Client: The target is an XRE family transcriptional regulator from Gammaproteobacteria.

Target sequence, possibly one domain of the protein: MNDREATRELGQAIARRRKEKGLTQAQVAEFMGIEKETVSRIENGAISPTLQRLKQFAEILDCSLSDLFRTEDDRSVALSQDLTEAIRSLSPEEQELVLHFVNEVVRVLNAKGRDQLEDELNREDRSG

Starting design, an antibody Fv (H: is the heavy chain, L: the light chain, each numbered sequentially): VH: DVQLKQSGPGLVQPSQSLSITCTVSGFSLTDHYVHWVRQSPGKGLEWLGVIRDENKTNYNAAFISRLTISKDNSKSQVFFKMNSLQANDTGIYYCGRPSGDVGLSYWGQGTSVTVSS VL: DIQMTQTTSSLSASLGDRVTISCRASQDVLGILNWYQQKPDGTVKLLIYYANQLASGVPSRFSGSGSGTDYSLTISNLEQEDIATYFCQQRYNLRLTFGGGTKLEIK

Co-folded model of the target and the binder:
Amino acid sequence: MNDREATRELGQAIARRRKEKGLTQAQVAEFMGIEKETVSRIENGAISPTLQRLKQFAEILDCSLSDLFRTEDDRSVALSQDLTEAIRSLSPEEQELVLHFVNEVVRVLNAKGRDQLEDELNREDRSG
Amino acid sequence: DVQLKQSGPGLVQPSQSLSITCTVSGFSLTDHYVHWVRQSPGKGLEWLGVIRDENKTNYNAAFISRLTISKDNSKSQVFFKMNSLQANDTGIYYCGRPSGDVGLSYWGQGTSVTVSS
Amino acid sequence: DIQMTQTTSSLSASLGDRVTISCRASQDVLGILNWYQQKPDGTVKLLIYYANQLASGVPSRFSGSGSGTDYSLTISNLEQEDIATYFCQQRYNLRLTFGGGTKLEIK
């Protein structure tokens, strides 16, 4: 990933999180003490924010610095980290119980999707 | 080139008002904030306020009751008015503009203000 | 407001010396800390931004360091033109507070 592409993706992540928090660019600019135009240029990828400003964005947007670099492909990594933190205080036996429930839910959901696909394939064969 | 040029009186009598005009060139006031800072013998550099997008302003709490900052985007002018000046308001008053996310990179030449006792 | 403290108000040094000016913030400013030079004629110039980045045209004998609440400006190989007052400034938020300044004089 080249620098220009990374800057664009970073700006898009900042804009997405800002909108999720219900904040305007002007409000973020006020919190950070920078110009609204600077926030706009960061979000559209025209300039790259410094590490120091990224830390402020993370503070304002109530997320981790790593959340700002996360792509859709990295969503499963974020979920794993959240799950790990949520169960950290549990005993090993309790953690295994949680994992068992997660696996059972996933198995049921996968079977549901497979049944829908099988129904679609059977319909096409009949029309055939 | 970015320039900020200041005008205004150098000698002010106690209880009178100070008015300074900062005339800018090389950029649009719709795109950039203008800050005001003063330097006084006893306090060094002191931030006074800022005018932002859509004429929004923020003031140093110590000055909010007597300071007004305004602008005219079409004339490229920022107006600084401070009422009820006293001897301890003597100093050099500056307008300044940020450069991206770097800091106040562009400063006016300063307006030396003396409040006679 | 974030208080910026420069405990040394004046400093005397000889040409060629290495001098260090300290600045402390009342809270973590995440390294968003600038240094300004005010010449005797009143001219103000940005020297350092983000604690350690040299502004355009600033000689490499100037350097900055620090993090969190503690910051410093160092001038190596002091020159006559460095006679000035040096101010730290936080730019963590819109209310740009400055330190009280450190006046540098050449012996």

All structures and binding outcomes discussed here are computed predictions, not measurements.

Client: The first round makes one mutation in the third heavy-chain loop, CDR-H3: H:D101F. How does it fare against the starting design?

Consultant: It is predicted to be strongly deleterious, so the starting design remains the best design so far. In that design, H:D101 lies against the target's R53, a helix residue, and forms a salt bridge with it. With phenylalanine there, the model finds no binding position it can trust, so no new contacts can be read. A likely reason is charge: phenylalanine is large and aromatic, but it cannot pair with a positive arginine as aspartate does.

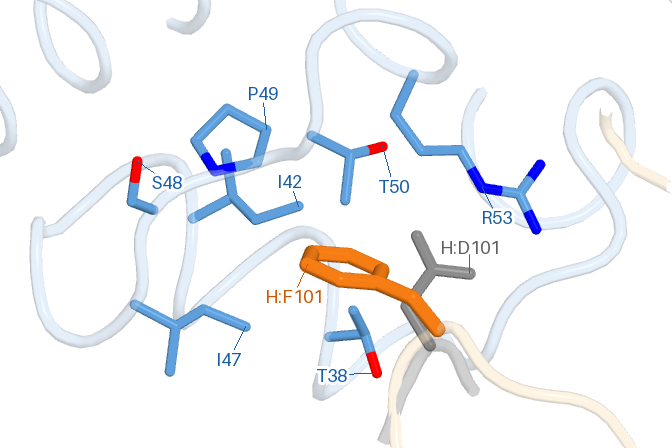
Close-up of H:D101F laid onto the earlier design's pose, with the old side chain in gray, the new one in orange, and target residues including T38, P49 and R53 in blue. Throughout, dashed lines are the polar contacts of just the one model drawn; the text counts only contacts that most of the models share.

Client: The next round moves to the second heavy-chain loop, CDR-H2, with H:D53W. What happens?

Consultant: This variant ranks far worse than the best design so far, and the mutation is dropped. The original H:D53 rests against the target's K36, near the start of a helix. The tryptophan version yields no dependable pose, so its own contacts are unknown. Aspartate's negative charge suits a lysine neighbor, and tryptophan gives that up while adding a good deal of bulk. Either change could contribute to the loss.

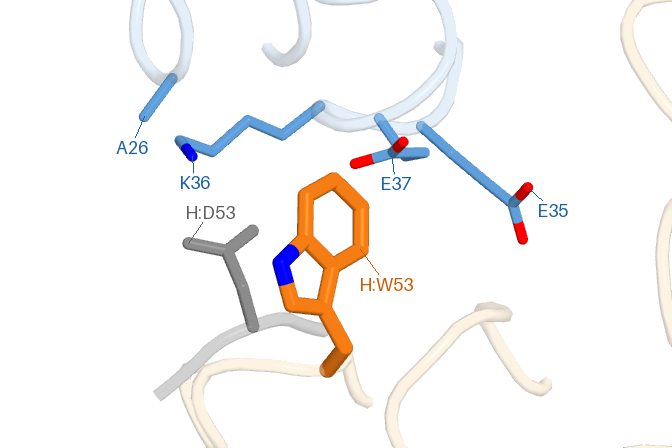
Close-up of H:D53W, with target residues A26, E35, K36 and E37.

Client: Back at CDR-H3, a round tries H:D101P. Does proline work at this position?

Consultant: No, it is a much poorer predicted binder, and H:D101 stays. The aspartate's salt bridge with the target's R53 is again what is at stake, and the model again cannot place the variant with any confidence. Proline is small where phenylalanine is large, yet both lack a negative charge. That shared feature is the simplest inference for why both fail.

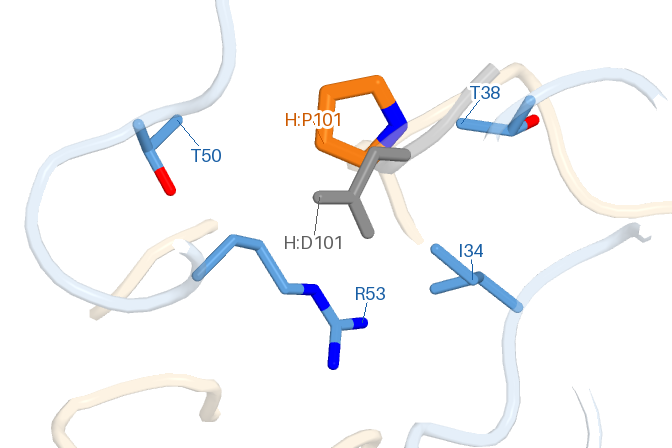
Close-up of H:D101P laid onto the earlier design's pose, with target residues I34, T38, T50 and R53.

Client: One round combines three heavy-chain mutations: H:D53R in CDR-H2, with H:P98D and H:D101S in CDR-H3. What is the result?

Consultant: The trio is predicted to be severely deleterious, and none of it is kept. Before the change, H:D53 sits against the target's K36, H:P98 against its E35, and H:D101 pairs with its R53. The variant has no reliable pose. Charge offers a plausible reading: arginine would face a lysine, a new aspartate would face a glutamate, and serine would leave the arginine unpaired. Since the three arrive together, the damage cannot be divided among them.

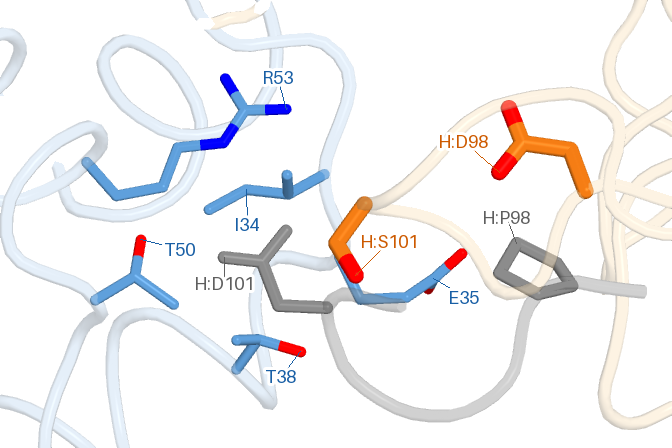
Close-up of H:D101S and H:P98D, with target residues I34, E35, T38, T50 and R53.

Client: Now the light chain. A round tests L:Y50K in CDR-L2. How does it compare?

Consultant: It ranks far worse than the best design so far, which still has L:Y50. That tyrosine touches the target's T50 and Q52 and hydrogen-bonds to T50 and R53. Once it becomes lysine, the model no longer settles on a credible arrangement. Lysine removes the aromatic ring and brings a positive charge towards the target's arginine, a poor match that probably contributes.

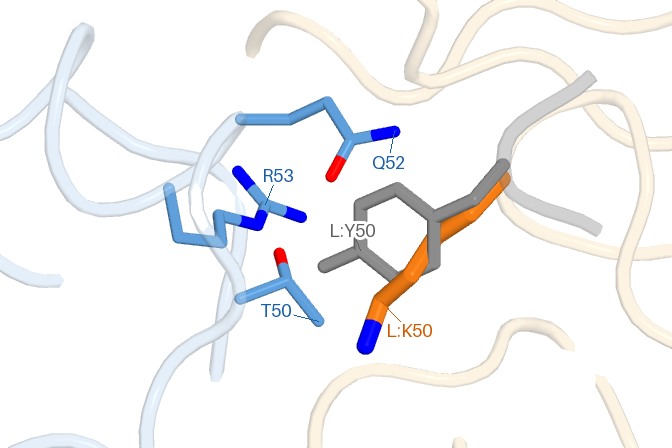
Close-up of L:Y50K, with target residues T50, Q52 and R53.

Client: In CDR-L3, the third light-chain loop, a round makes the mutation L:R91N. What do the predictions say?

Consultant: This one is predicted to be beneficial, and L:N91 is carried forward in the new best design so far. The old L:R91 has a backbone hydrogen bond to the target's R53, but its positive side chain also sits close to that same positive residue. Asparagine keeps the backbone bond, and its side chain adds a hydrogen bond to the backbone of the target's G33. Removing the clash of like charges is a reasonable explanation for the gain. Nearby, H:D101 exchanges its salt bridge with R53 for a backbone hydrogen bond, and L:Y50 loses its bond to the target's T50, so the improvement is not free of cost.

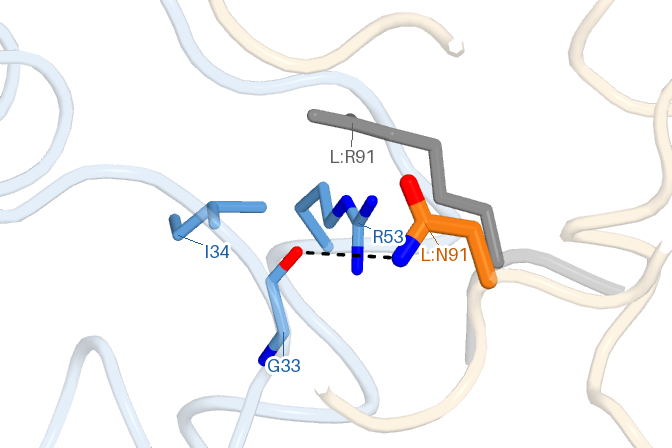
Close-up of L:R91N, with target residues G33, I34 and R53.

Client: With L:N91 in place, the next round tries H:S99D in CDR-H3. Does it change the ranking?

Consultant: Hardly at all: it is predicted to be neutral, and the best design so far keeps H:S99. Neither serine nor aspartate makes a lasting contact with the target here, which fits the flat result. The neighboring H:D101 does lose its backbone hydrogen bond to the target's R53, yet the ranking does not register a clear penalty.

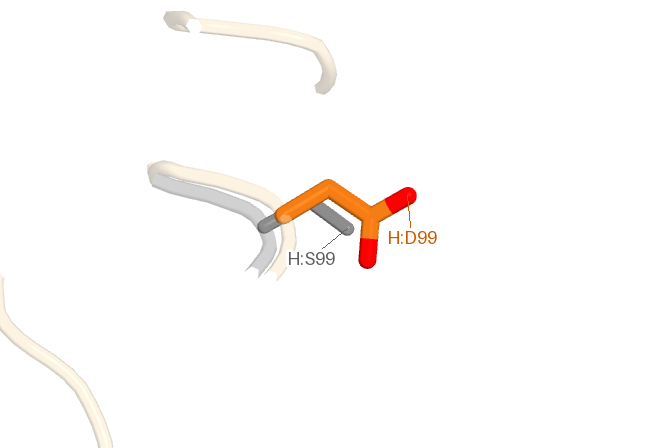
Close-up of H:S99D, with no target residue near enough to be drawn.

Client: A round then returns to H:D101, this time with asparagine: H:D101N. Is so small a change tolerated?

Consultant: It is a poorer predicted binder, though the drop is smaller than with phenylalanine or proline. The aspartate is retained. In the current design, its backbone hydrogen-bonds to the target's R53. Asparagine has only faint contacts with a group of target residues that includes T38, T50 and R53. The two side chains are nearly the same size, so the missing negative charge near an arginine is the likeliest difference, even though the current model shows no salt bridge there.

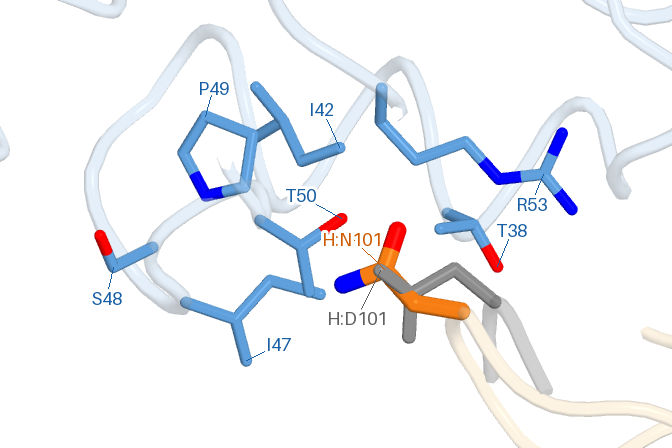
Close-up of H:D101N, with target residues including T38, I42, T50 and R53.

Client: Next comes H:P98F, also in CDR-H3. What does the larger side chain do?

Consultant: It ranks better, and H:F98 joins L:N91 in the best design so far. Proline touches only the target's E35, in a loop, while phenylalanine reaches both E35 and the neighboring I34. A broad hydrophobic ring suits an isoleucine, which may account for part of the gain. Other contacts shift as well: H:G100 now forms backbone hydrogen bonds with E35, and H:D101 lies against I34. Meanwhile, L:N91 loses its bond to the backbone of G33.

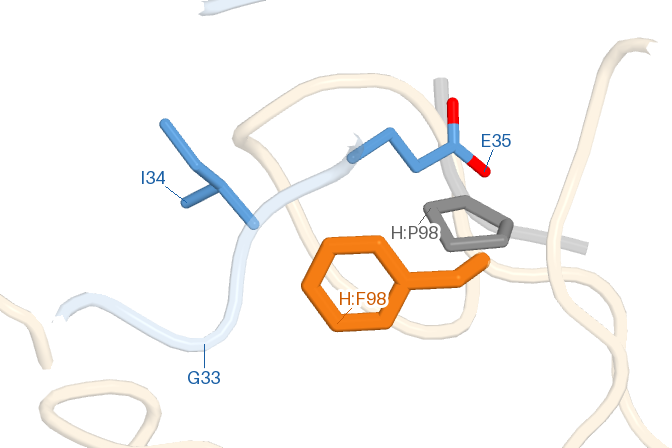
Close-up of H:P98F, with target residues G33, I34 and E35.

Client: Another round groups three conservative mutations: H:L104I in CDR-H3, L:V29I in CDR-L1 and L:L94I in CDR-L3. How does the group do?

Consultant: Together they are predicted to bind better, and all three are carried forward. Positions H:104 and L:29 have no steady contact with the target before or after. At L:94, leucine touches the target's G33, while isoleucine touches both G33 and E30. L:N91 also regains its bond to the backbone of G33 and adds one to R53. These changes fit the improvement, but no round separates the three mutations, so the credit stays shared.

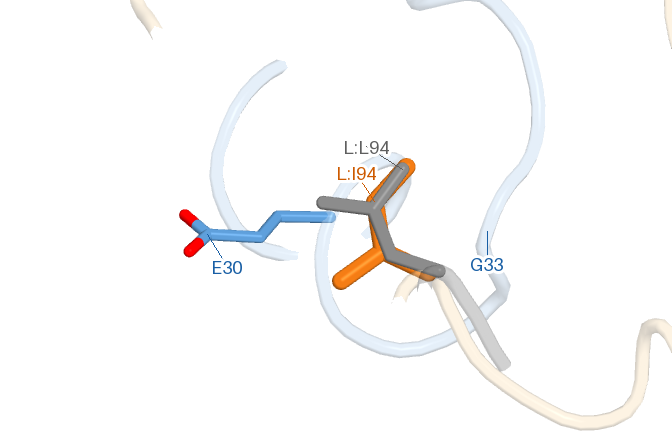
Close-up of L:L94I, with target residues E30 and G33.

Client: From that design, a round tests H:G100D in CDR-H3. Is there room for an acidic residue?

Consultant: The mutation is predicted to be deleterious, so H:G100 remains. The glycine forms two backbone hydrogen bonds with the target's E35. Aspartate keeps one of them, but its negative charge lies close to that glutamate. It does gain a salt bridge with the target's R41, which evidently does not make up the difference. Repulsion between the two acids is a plausible cause.

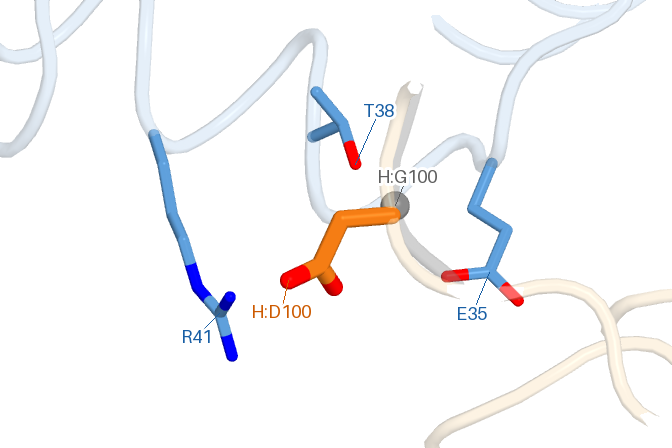
Close-up of H:G100D, with target residues E35, T38 and R41.

Client: H:D101 comes up again, now as methionine: H:D101M. Does a flexible hydrophobic side chain fare any better?

Consultant: It ranks much worse, and aspartate is kept once more. In the current design, H:D101 touches the target's I34 and T38, and its backbone bonds to R53. Methionine does find neighbors, in T38, I42 and P49, but the contacts with I34 and R53 are gone. Contacts also disappear at H:D53, H:G100 and L:I94. As with the other replacements here, the negative charge is missing, and greasy contact does not appear to compensate.

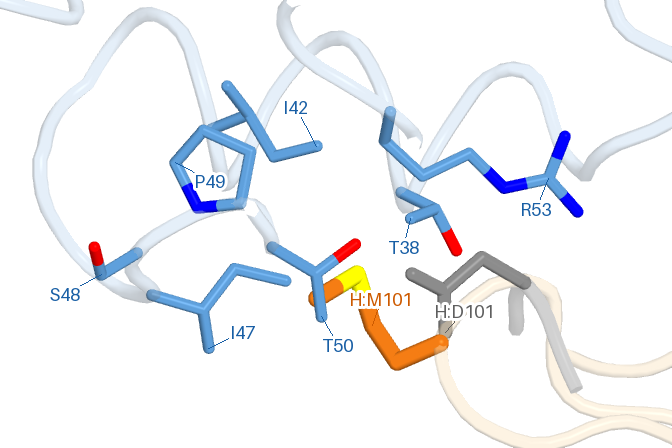
Close-up of H:D101M, with target residues including T38, I42, P49 and R53.

Client: A three-part round follows: H:F98W in CDR-H3, L:Y50F in CDR-L2 and L:Y92E in CDR-L3. What is the outcome?

Consultant: The combination is a far poorer predicted binder, and all three mutations are left out. H:W98 still touches the target's E35, as H:F98 does. L:F50 keeps its contacts with T50, Q52 and R53 but loses the hydrogen bond to R53. L:Y92 bonds to the target's E59, whereas glutamate puts a second negative charge beside it. That last mismatch is an obvious suspect, but the round cannot show which mutation does the harm.

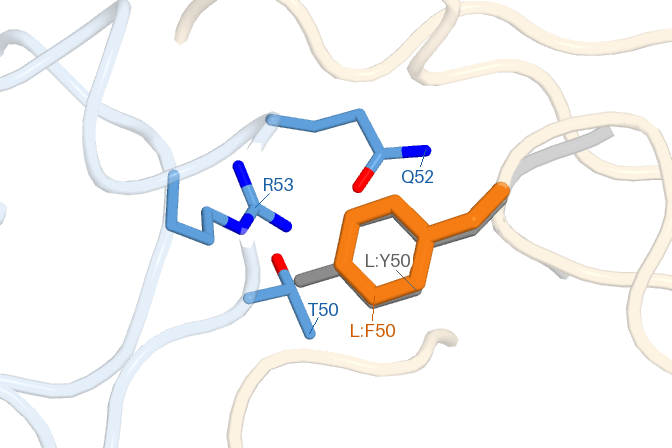
Close-up of L:Y50F, with target residues T50, Q52 and R53.

Client: In CDR-H2, a round replaces asparagine with glycine: H:N58G. What does that do?

Consultant: It is predicted to bind worse, and H:N58 stays in the best design so far. The asparagine hydrogen-bonds to the target's E30, a helix residue. Glycine has no side chain with which to replace that bond, and it makes no steady contact of its own. H:R52 and H:D53 also lose their packing against E30 and K36. Losing a polar partner for E30 is a sensible reading of the decline.

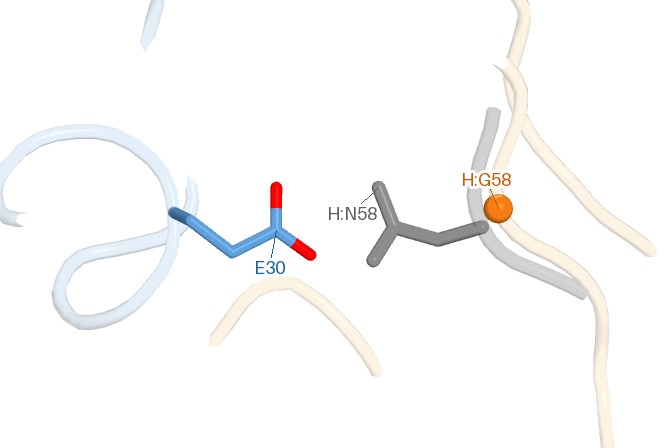
Close-up of H:N58G, with target residue E30.

Client: The next round alters CDR-H1 with H:H32R. How does arginine compare with histidine?

Consultant: The two rank about the same, so the mutation is predicted to be neutral and histidine is retained. H:H32 touches the target's E35 and hydrogen-bonds to it, while arginine forms a salt bridge with the same glutamate. Either side chain can offer E35 a favorable polar partner, which may be why the exchange brings no clear gain or loss.

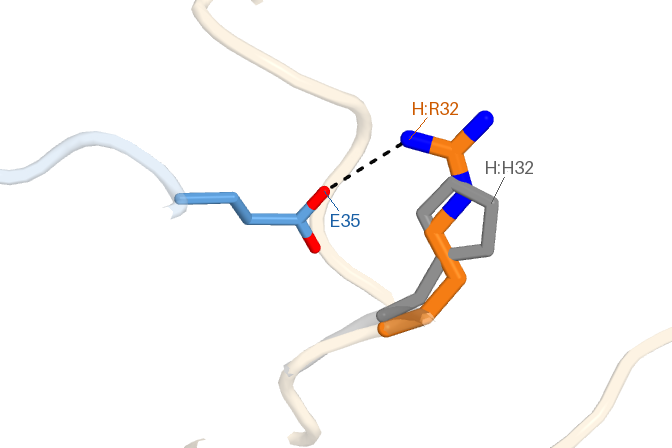
Close-up of H:H32R, with target residue E35.

Client: One more combination: H:Y33F in CDR-H1, H:F98Y in CDR-H3 and L:L30S in CDR-L1. Where does it rank?

Consultant: It ranks far worse, and none of the three is adopted. H:F33 keeps the backbone bond to the target's E35 but loses the tyrosine's bond to the backbone of K36. H:Y98 shifts from E35 to I34 and bonds to the backbone of G33. L:S30 has only weak contact with Q52 and K55, where leucine rests on K55 and Q56. L:N91 loses its side-chain bonds to G33 and R53 too. Lost polar and hydrophobic contacts both fit the result, but their shares cannot be separated.

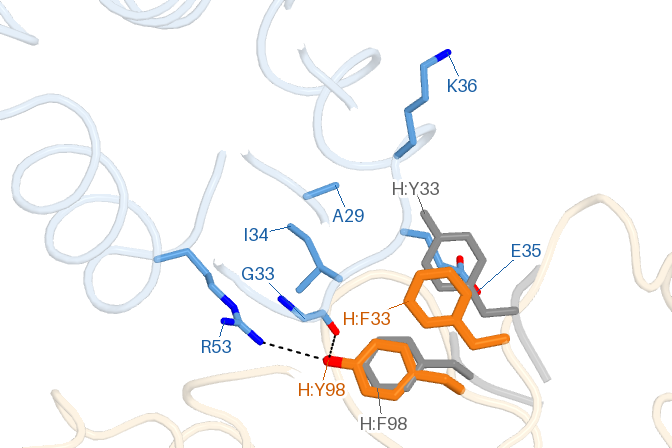
Close-up of H:Y33F and H:F98Y, with target residues including G33, I34, E35 and K36.

Client: Which design is the overall best, then?

Consultant: It is the one carrying L:R91N, H:P98F, H:L104I, L:V29I and L:L94I. It is predicted to bind far better than the starting design, and its modelled interface is confident.

Final design: VH: DVQLKQSGPGLVQPSQSLSITCTVSGFSLTDHYVHWVRQSPGKGLEWLGVIRDENKTNYNAAFISRLTISKDNSKSQVFFKMNSLQANDTGIYYCGRFSGDVGISYWGQGTSVTVSS VL: DIQMTQTTSSLSASLGDRVTISCRASQDILGILNWYQQKPDGTVKLLIYYANQLASGVPSRFSGSGSGTDYSLTISNLEQEDIATYFCQQNYNIRLTFGGGTKLEIK

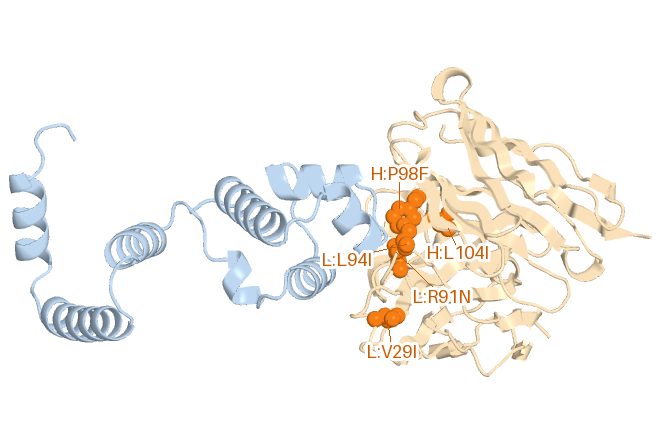
The whole final complex, with the target in pale blue, the binder in pale orange, and the side chains that differ from the start shown as orange spheres.

Client: What does this target want from a binder?

Consultant: The predictions favor matching its charges closely. Near the target's R53, they favor an acid at H:101: every replacement tried there ranks worse, although serine was tested only within a group. The same region favors a neutral, polar L:N91 over arginine, and L:Y50 over lysine. Removing only the tyrosine's hydroxyl remains unresolved, because L:Y50F came with other mutations. Beside K36, an acid at H:53 is favored over tryptophan, and arginine did poorly as part of a group.

Around the acidic E30 and E35, the predictions favor polar or positive partners. H:N58 outranks glycine, and histidine and arginine are about equal at H:32. H:G100 is best left small and uncharged, since aspartate there ranks worse. At H:98, phenylalanine improves on proline, while tryptophan and tyrosine appear only in failed combinations and are not individually ruled out.

On the light-chain side, L:L30, L:I32 and L:I94 supply hydrophobic contact, and L:Y92 bonds to E59. The evidence for isoleucine at L:94 is shared with two other mutations, the failures involving L:30 and L:92 are also grouped, and L:32 was never varied. What the predictions advise against most clearly is losing the acid at H:101, placing a positive charge near R53, or placing a negative one near E35.